Q: The target is a Paenibacillaceae hydrolase: MDLKAVIFDLDNTLMDRDTTFRKFSEQFVSEHLSHLIESAQAEIVVDMKIRDADGYRNKQQFFQELVDVLPWKNTVTAVDIEQFYNIHYMTHACRMAYVEEALKHCNHRGYAMGIITNGRQHIQQGKINKLQLIEHFHTVVISENTGIQKPAPQIYQMALDQLGVTADQAVFIGDHPRNDIWGPDQVGIRGIWLRRNHVWDDELNVKPWKTIHELNELVEII

The starting minibinder is: MRRFIIADDSDGRRVWIFIVPSGRTLRVIVFIRDRSNGTNTYTDYEFTVDLDADEDDIVAAIV

How does it sit?

A: Its four strands lie against a helical patch and neighboring loops. Binder R3, F4, F18 and V20 meet the target helix around E43 and I44, while binder I6, W16, I29, F31 and Y42 cover target H35 to I37 and V69 to K73. All structures and effects here are computed predictions about the interface, not measurements.

Q: With that as the baseline, what does R3→N do?

A: R3, on the first strand, forms a salt bridge with target E43 and touches V46. Predicted affinity falls sharply. No reliable pose emerges, but short, neutral asparagine presumably cannot replace the charge pair.

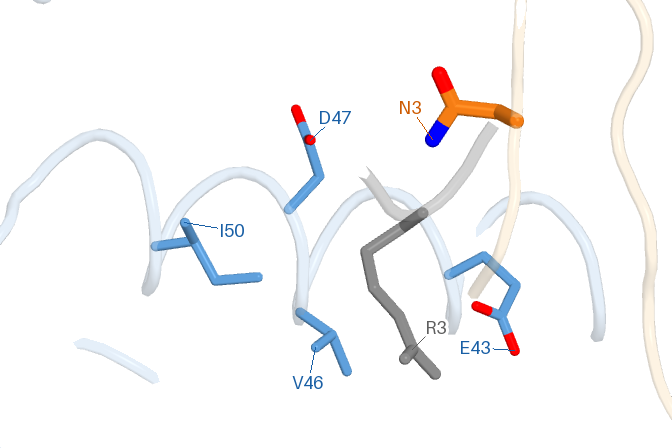
R3→N overlaid on the baseline pose, old side chain gray and new orange, with target E43, V46, D47 and I50 in blue. The close-ups each come from a single predicted structure, whose polar contacts are dashed; a bond that most other predictions lack is treated as absent in the text.

Q: What about F4→I, N40→D and I62→V together?

A: F4 rests on target I44 and D47, loop residue N40 grazes target W72 and K73, and helical I62 has no steady partner. Computed binding goes down. The pose is uncertain, and no single mutation can be blamed.

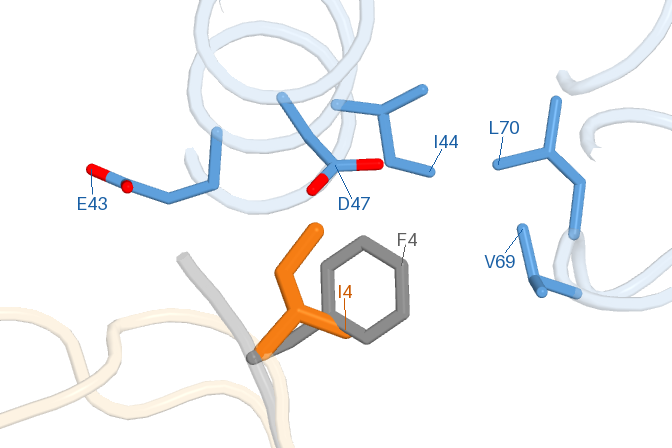
F4→I beside target I44, D47 and V69.

Q: And V20→K?

A: V20, on the second strand, touches target E43. Predicted affinity is much lower, with no dependable pose. Despite the nearby negative charge, lysine may be too long for this spot.

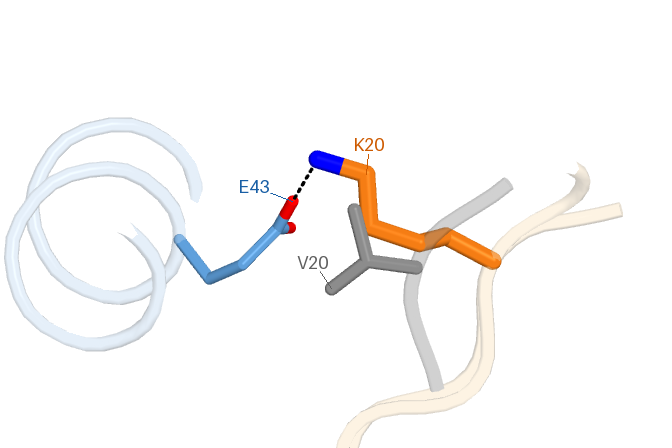
V20→K beside target E43.

Q: How does W16→Q fare?

A: W16, on the same strand, lies against target L70 and P71 and hydrogen-bonds to the V69 backbone. The mutation is expected to hurt. Its placement is unclear, but glutamine probably covers less of this nonpolar patch.

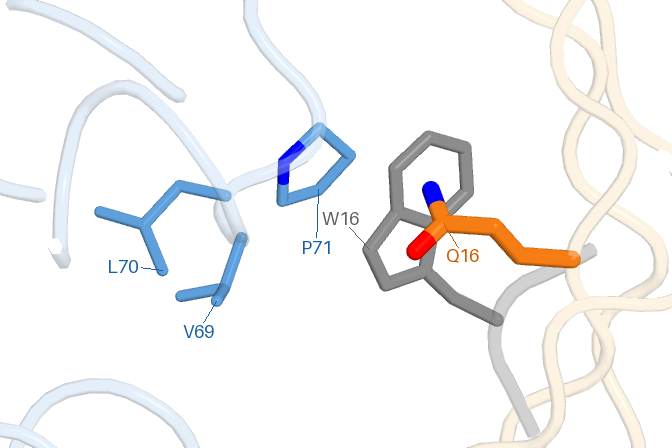
W16→Q overlaid on the baseline pose, with target V69, L70 and P71.

Q: What if F18→W, I29→M and F31→M are combined?

A: F18 contacts target A40, E43 and I44. On the third strand, I29 meets target I37, and F31 meets target H35, L36 and P71. Computed binding goes down steeply, leaving no trustworthy pose. Tryptophan might crowd the helix, though either methionine could contribute.

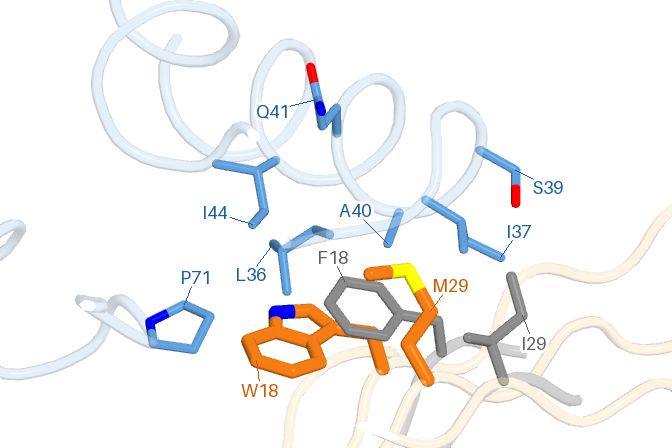
F18→W and I29→M overlaid on the baseline pose, near target I37, A40 and I44.

Q: And I29→K alone?

A: I29 makes a nonpolar contact with target I37. Predicted affinity falls. The pose is unresolved, but placing a charge against a hydrophobic side chain is probably costly.

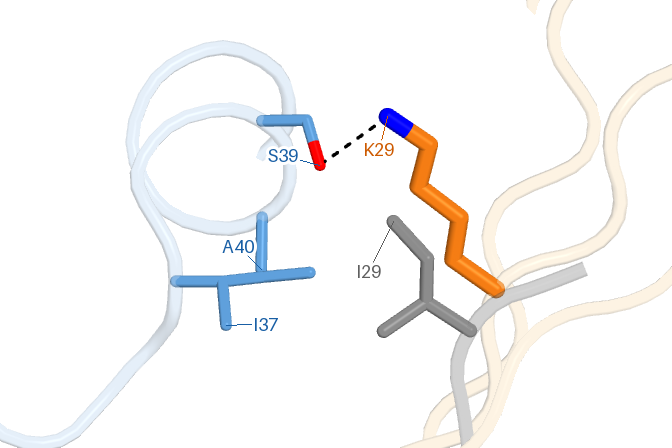
I29→K near target I37, S39 and A40.

Q: What comes of I6→V, F18→L and D44→I?

A: I6 touches target V69, F18 sits on the target helix, and fourth-strand D44 brushes target I37. Predicted affinity is far lower, without a settled pose. Both mutants replacing F18 fare badly, hinting that its ring fits well, but neither isolates it.

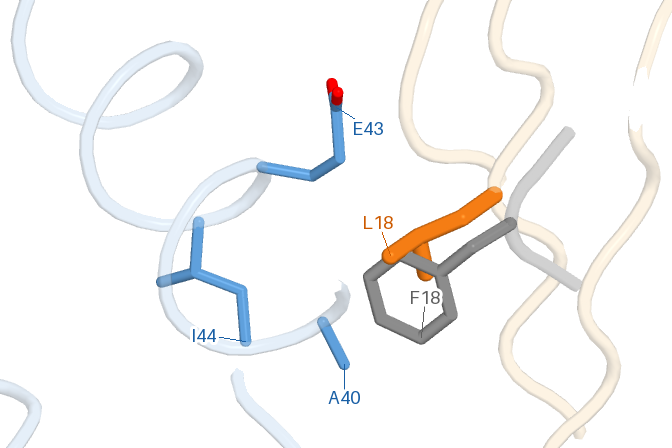
F18→L beside target A40, E43 and I44.

Q: What about W16→F, F31→V and Y42→F?

A: All three old rings touch target P71. Y42, on the fourth strand, also contacts target H35, W72 and K73, with a hydrogen bond to the W72 backbone. Predicted affinity rises sharply, and this mutant becomes the baseline.

F16 keeps target L70 and P71, V31 touches only target L36, and F42 adds L36 to tyrosine's partners. The hydrogen bonds from W16 and Y42 disappear. Elsewhere, binder R2 gains a salt bridge to target E43, binder N40 meets target K73, and target A40 passes from binder F18 to I29. Smaller side chains may let the sheet settle better, though the credit cannot be divided.

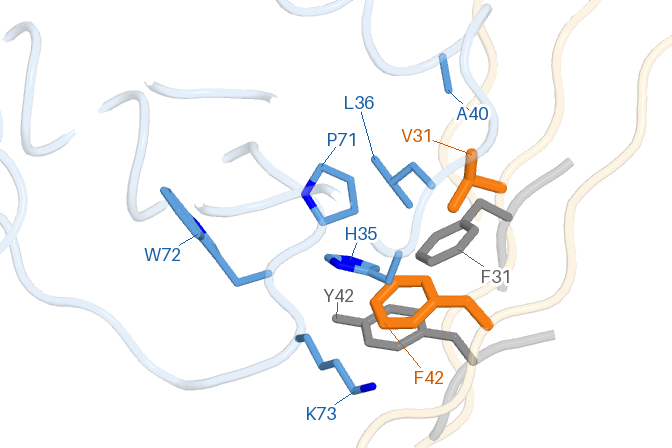
Y42→F and F31→V near target H35, L36 and P71.

Q: How do F16→Q, S36→R and D44→Q compare?

A: F16 covers target L70 and P71, loop residue S36 has no stable contact, and D44 now touches target I37 and hydrogen-bonds to its backbone. Computed binding is about unchanged, so the baseline stays.

Q16 bonds to the target backbone at V69 but loses L70, Q44 bonds to it at H35 and I37, and R36 remains unengaged. Binder R14 and R35 gain backbone bonds, while binder N40 and F42 lose contacts. Since glutamine alone at position 16 is predicted to hurt the starting design, gains may be offsetting losses.

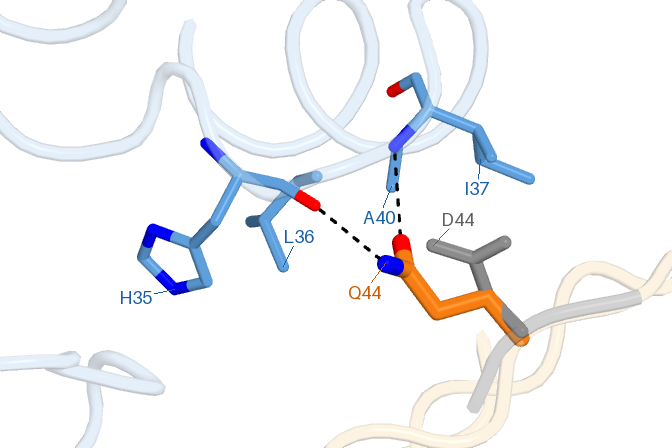
D44→Q beside target H35, L36 and I37.

Q: What does R2→Y do?

A: R2, in a loop, forms a salt bridge with target E43, bonds to its backbone, and touches V46 and D47. Predicted affinity falls steeply. Tyrosine keeps the backbone bond and lies against target E43, V46 and I50, while binder F42 loses target W72. The missing charge pair is the likeliest cause.

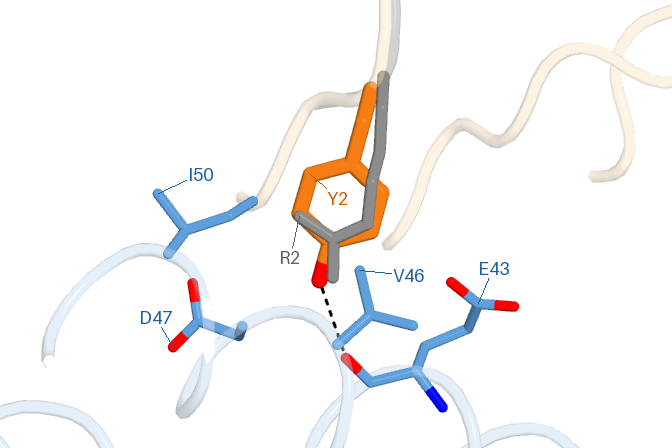
R2→Y among target E43, V46, D47 and I50.

Q: And F4→S?

A: F4, on the first strand, leans on target D47. The mutation is expected to hurt badly. Serine hydrogen-bonds to D47, and binder R14 and I29 gain contacts, but these apparently cannot replace the ring's broad surface.

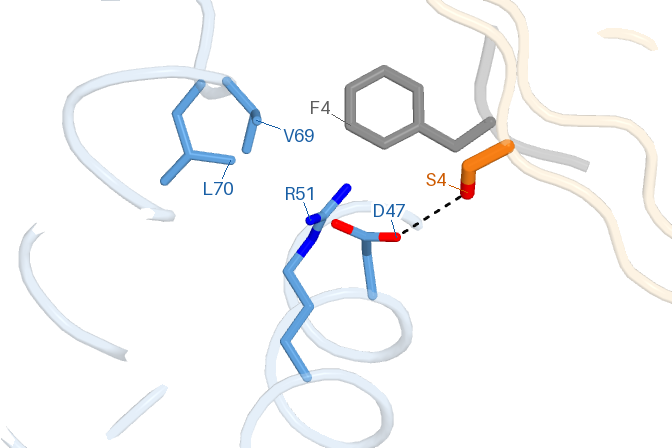
F4→S near target D47, R51, V69 and L70.

Q: What happens with F16→D, F42→L and D44→F?

A: Both old rings contact target P71 and its neighbors, and D44 bonds to the target's I37 backbone. Computed binding goes far down, with no credible pose. A charge on the nonpolar patch, reduced packing and a lost hydrogen bond could each contribute.

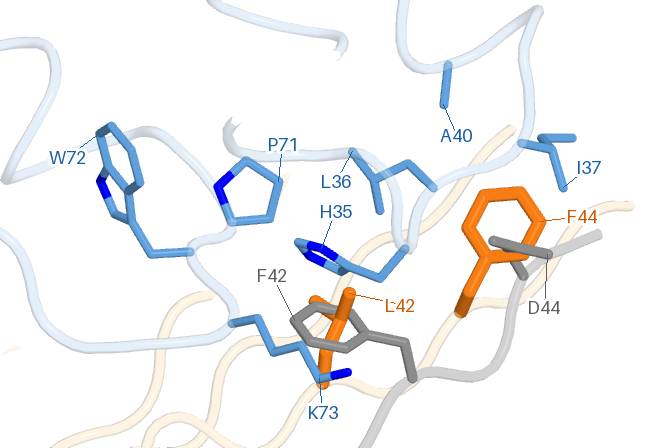
F42→L and D44→F near target L36, I37 and P71.

Q: And with R2→Y, F16→P and V20→A?

A: R2 and V20 engage target E43, and F16 covers target L70 and P71. Predicted affinity is much lower, and the binder cannot be placed reliably. R2→Y is already costly alone, and proline may also distort the second strand.

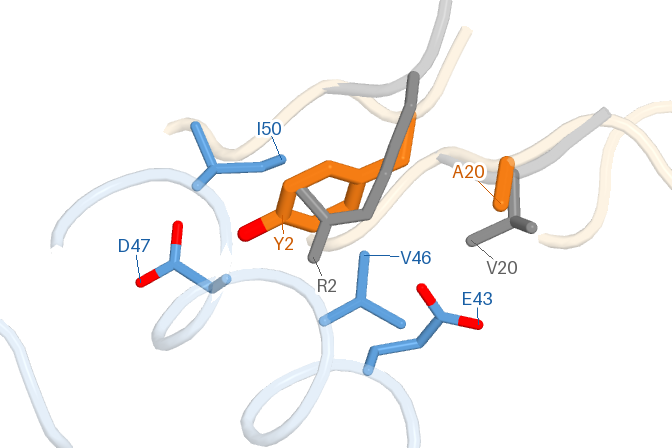
R2→Y and V20→A overlaid on the baseline pose, near target E43 and V46.

Q: How does D44→E fare?

A: D44 touches target I37 and bonds to its backbone. Computed binding goes up, making this the baseline. Glutamate keeps both contacts and adds target L36. Binder R33 bonds to the target backbone at W72, and R35 at W72 and K73, while binder N40 and F42 let go of W72. The extra methylene probably extends the reach while preserving the polar tip.

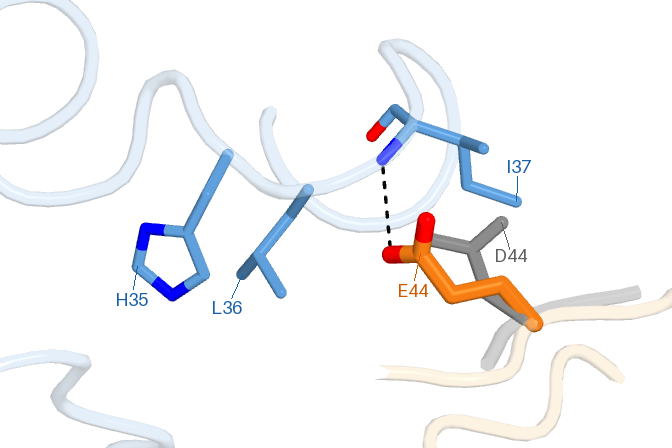
D44→E beside target H35, L36 and I37.

Q: What about R27→D?

A: R27, on the third strand, only skims target S39. Predicted affinity holds roughly level, and the baseline stays. Aspartate finds no lasting partner, suggesting that charge matters little here.

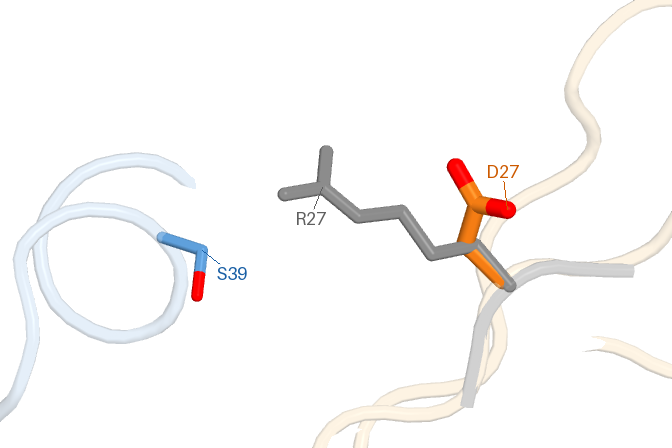
R27→D near target S39.

Q: And N40→S?

A: N40 hydrogen-bonds from its loop to the target's K73 backbone. Predicted affinity falls sharply. Serine keeps that bond, but binder R35 loses its bonds to target W72 and K73, and binder E46 loses target I37. Asparagine may help hold the loop in shape.

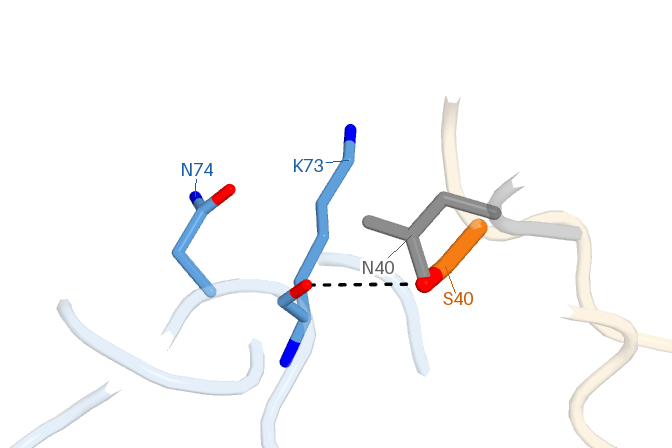
N40→S beside target K73 and N74.

Q: What does R27→N do?

A: R27 has just its glancing contact with target S39. Computed binding is essentially unchanged, and arginine stays. Like aspartate, asparagine makes no steady contact, consistent with a peripheral position.

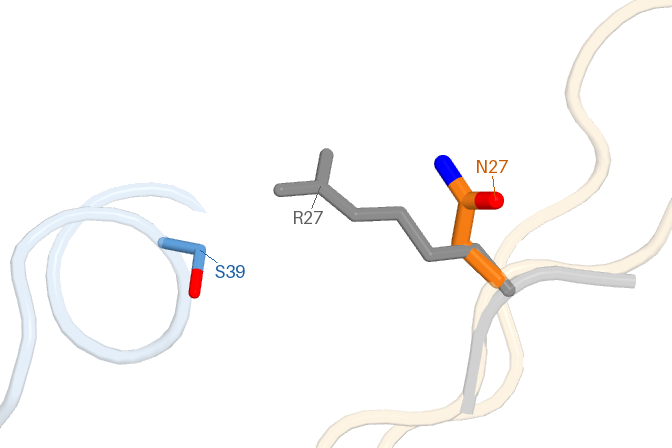
R27→N near target S39.

Q: Which design comes out best?

A: The one carrying W16→F, F31→V, Y42→F and D44→E: MRRFIIADDSDGRRVFIFIVPSGRTLRVIVVIRDRSNGTNTFTEYEFTVDLDADEDDIVAAIV

Its predicted affinity is far higher than the starting design's, and its interface is modelled with confidence.

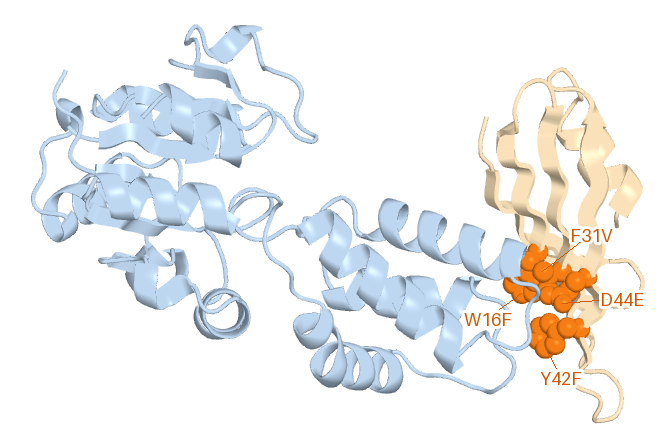
The final complex, target pale blue and binder pale orange, with side chains that differ from the start as orange spheres.

Q: What does this target want from a binder?

A: Along the target helix, the predictions favor binder R2 paired with target E43, phenylalanine at 4, compact valine at 20, and probably R3 and F18. Around target L36 and P71, they favor binder F16, V31 and F42 as a set, with nonpolar I29 nearby. The target's loop backbones suit polar partners: glutamate at binder position 44 and asparagine at 40, alongside R33 and R35. Binder position 27 tolerates changes in charge. The predictions argue against lysine at 20 or 29, removing the charge at 2, and shrinking 4 or 40 to serine, even when serine makes a hydrogen bond.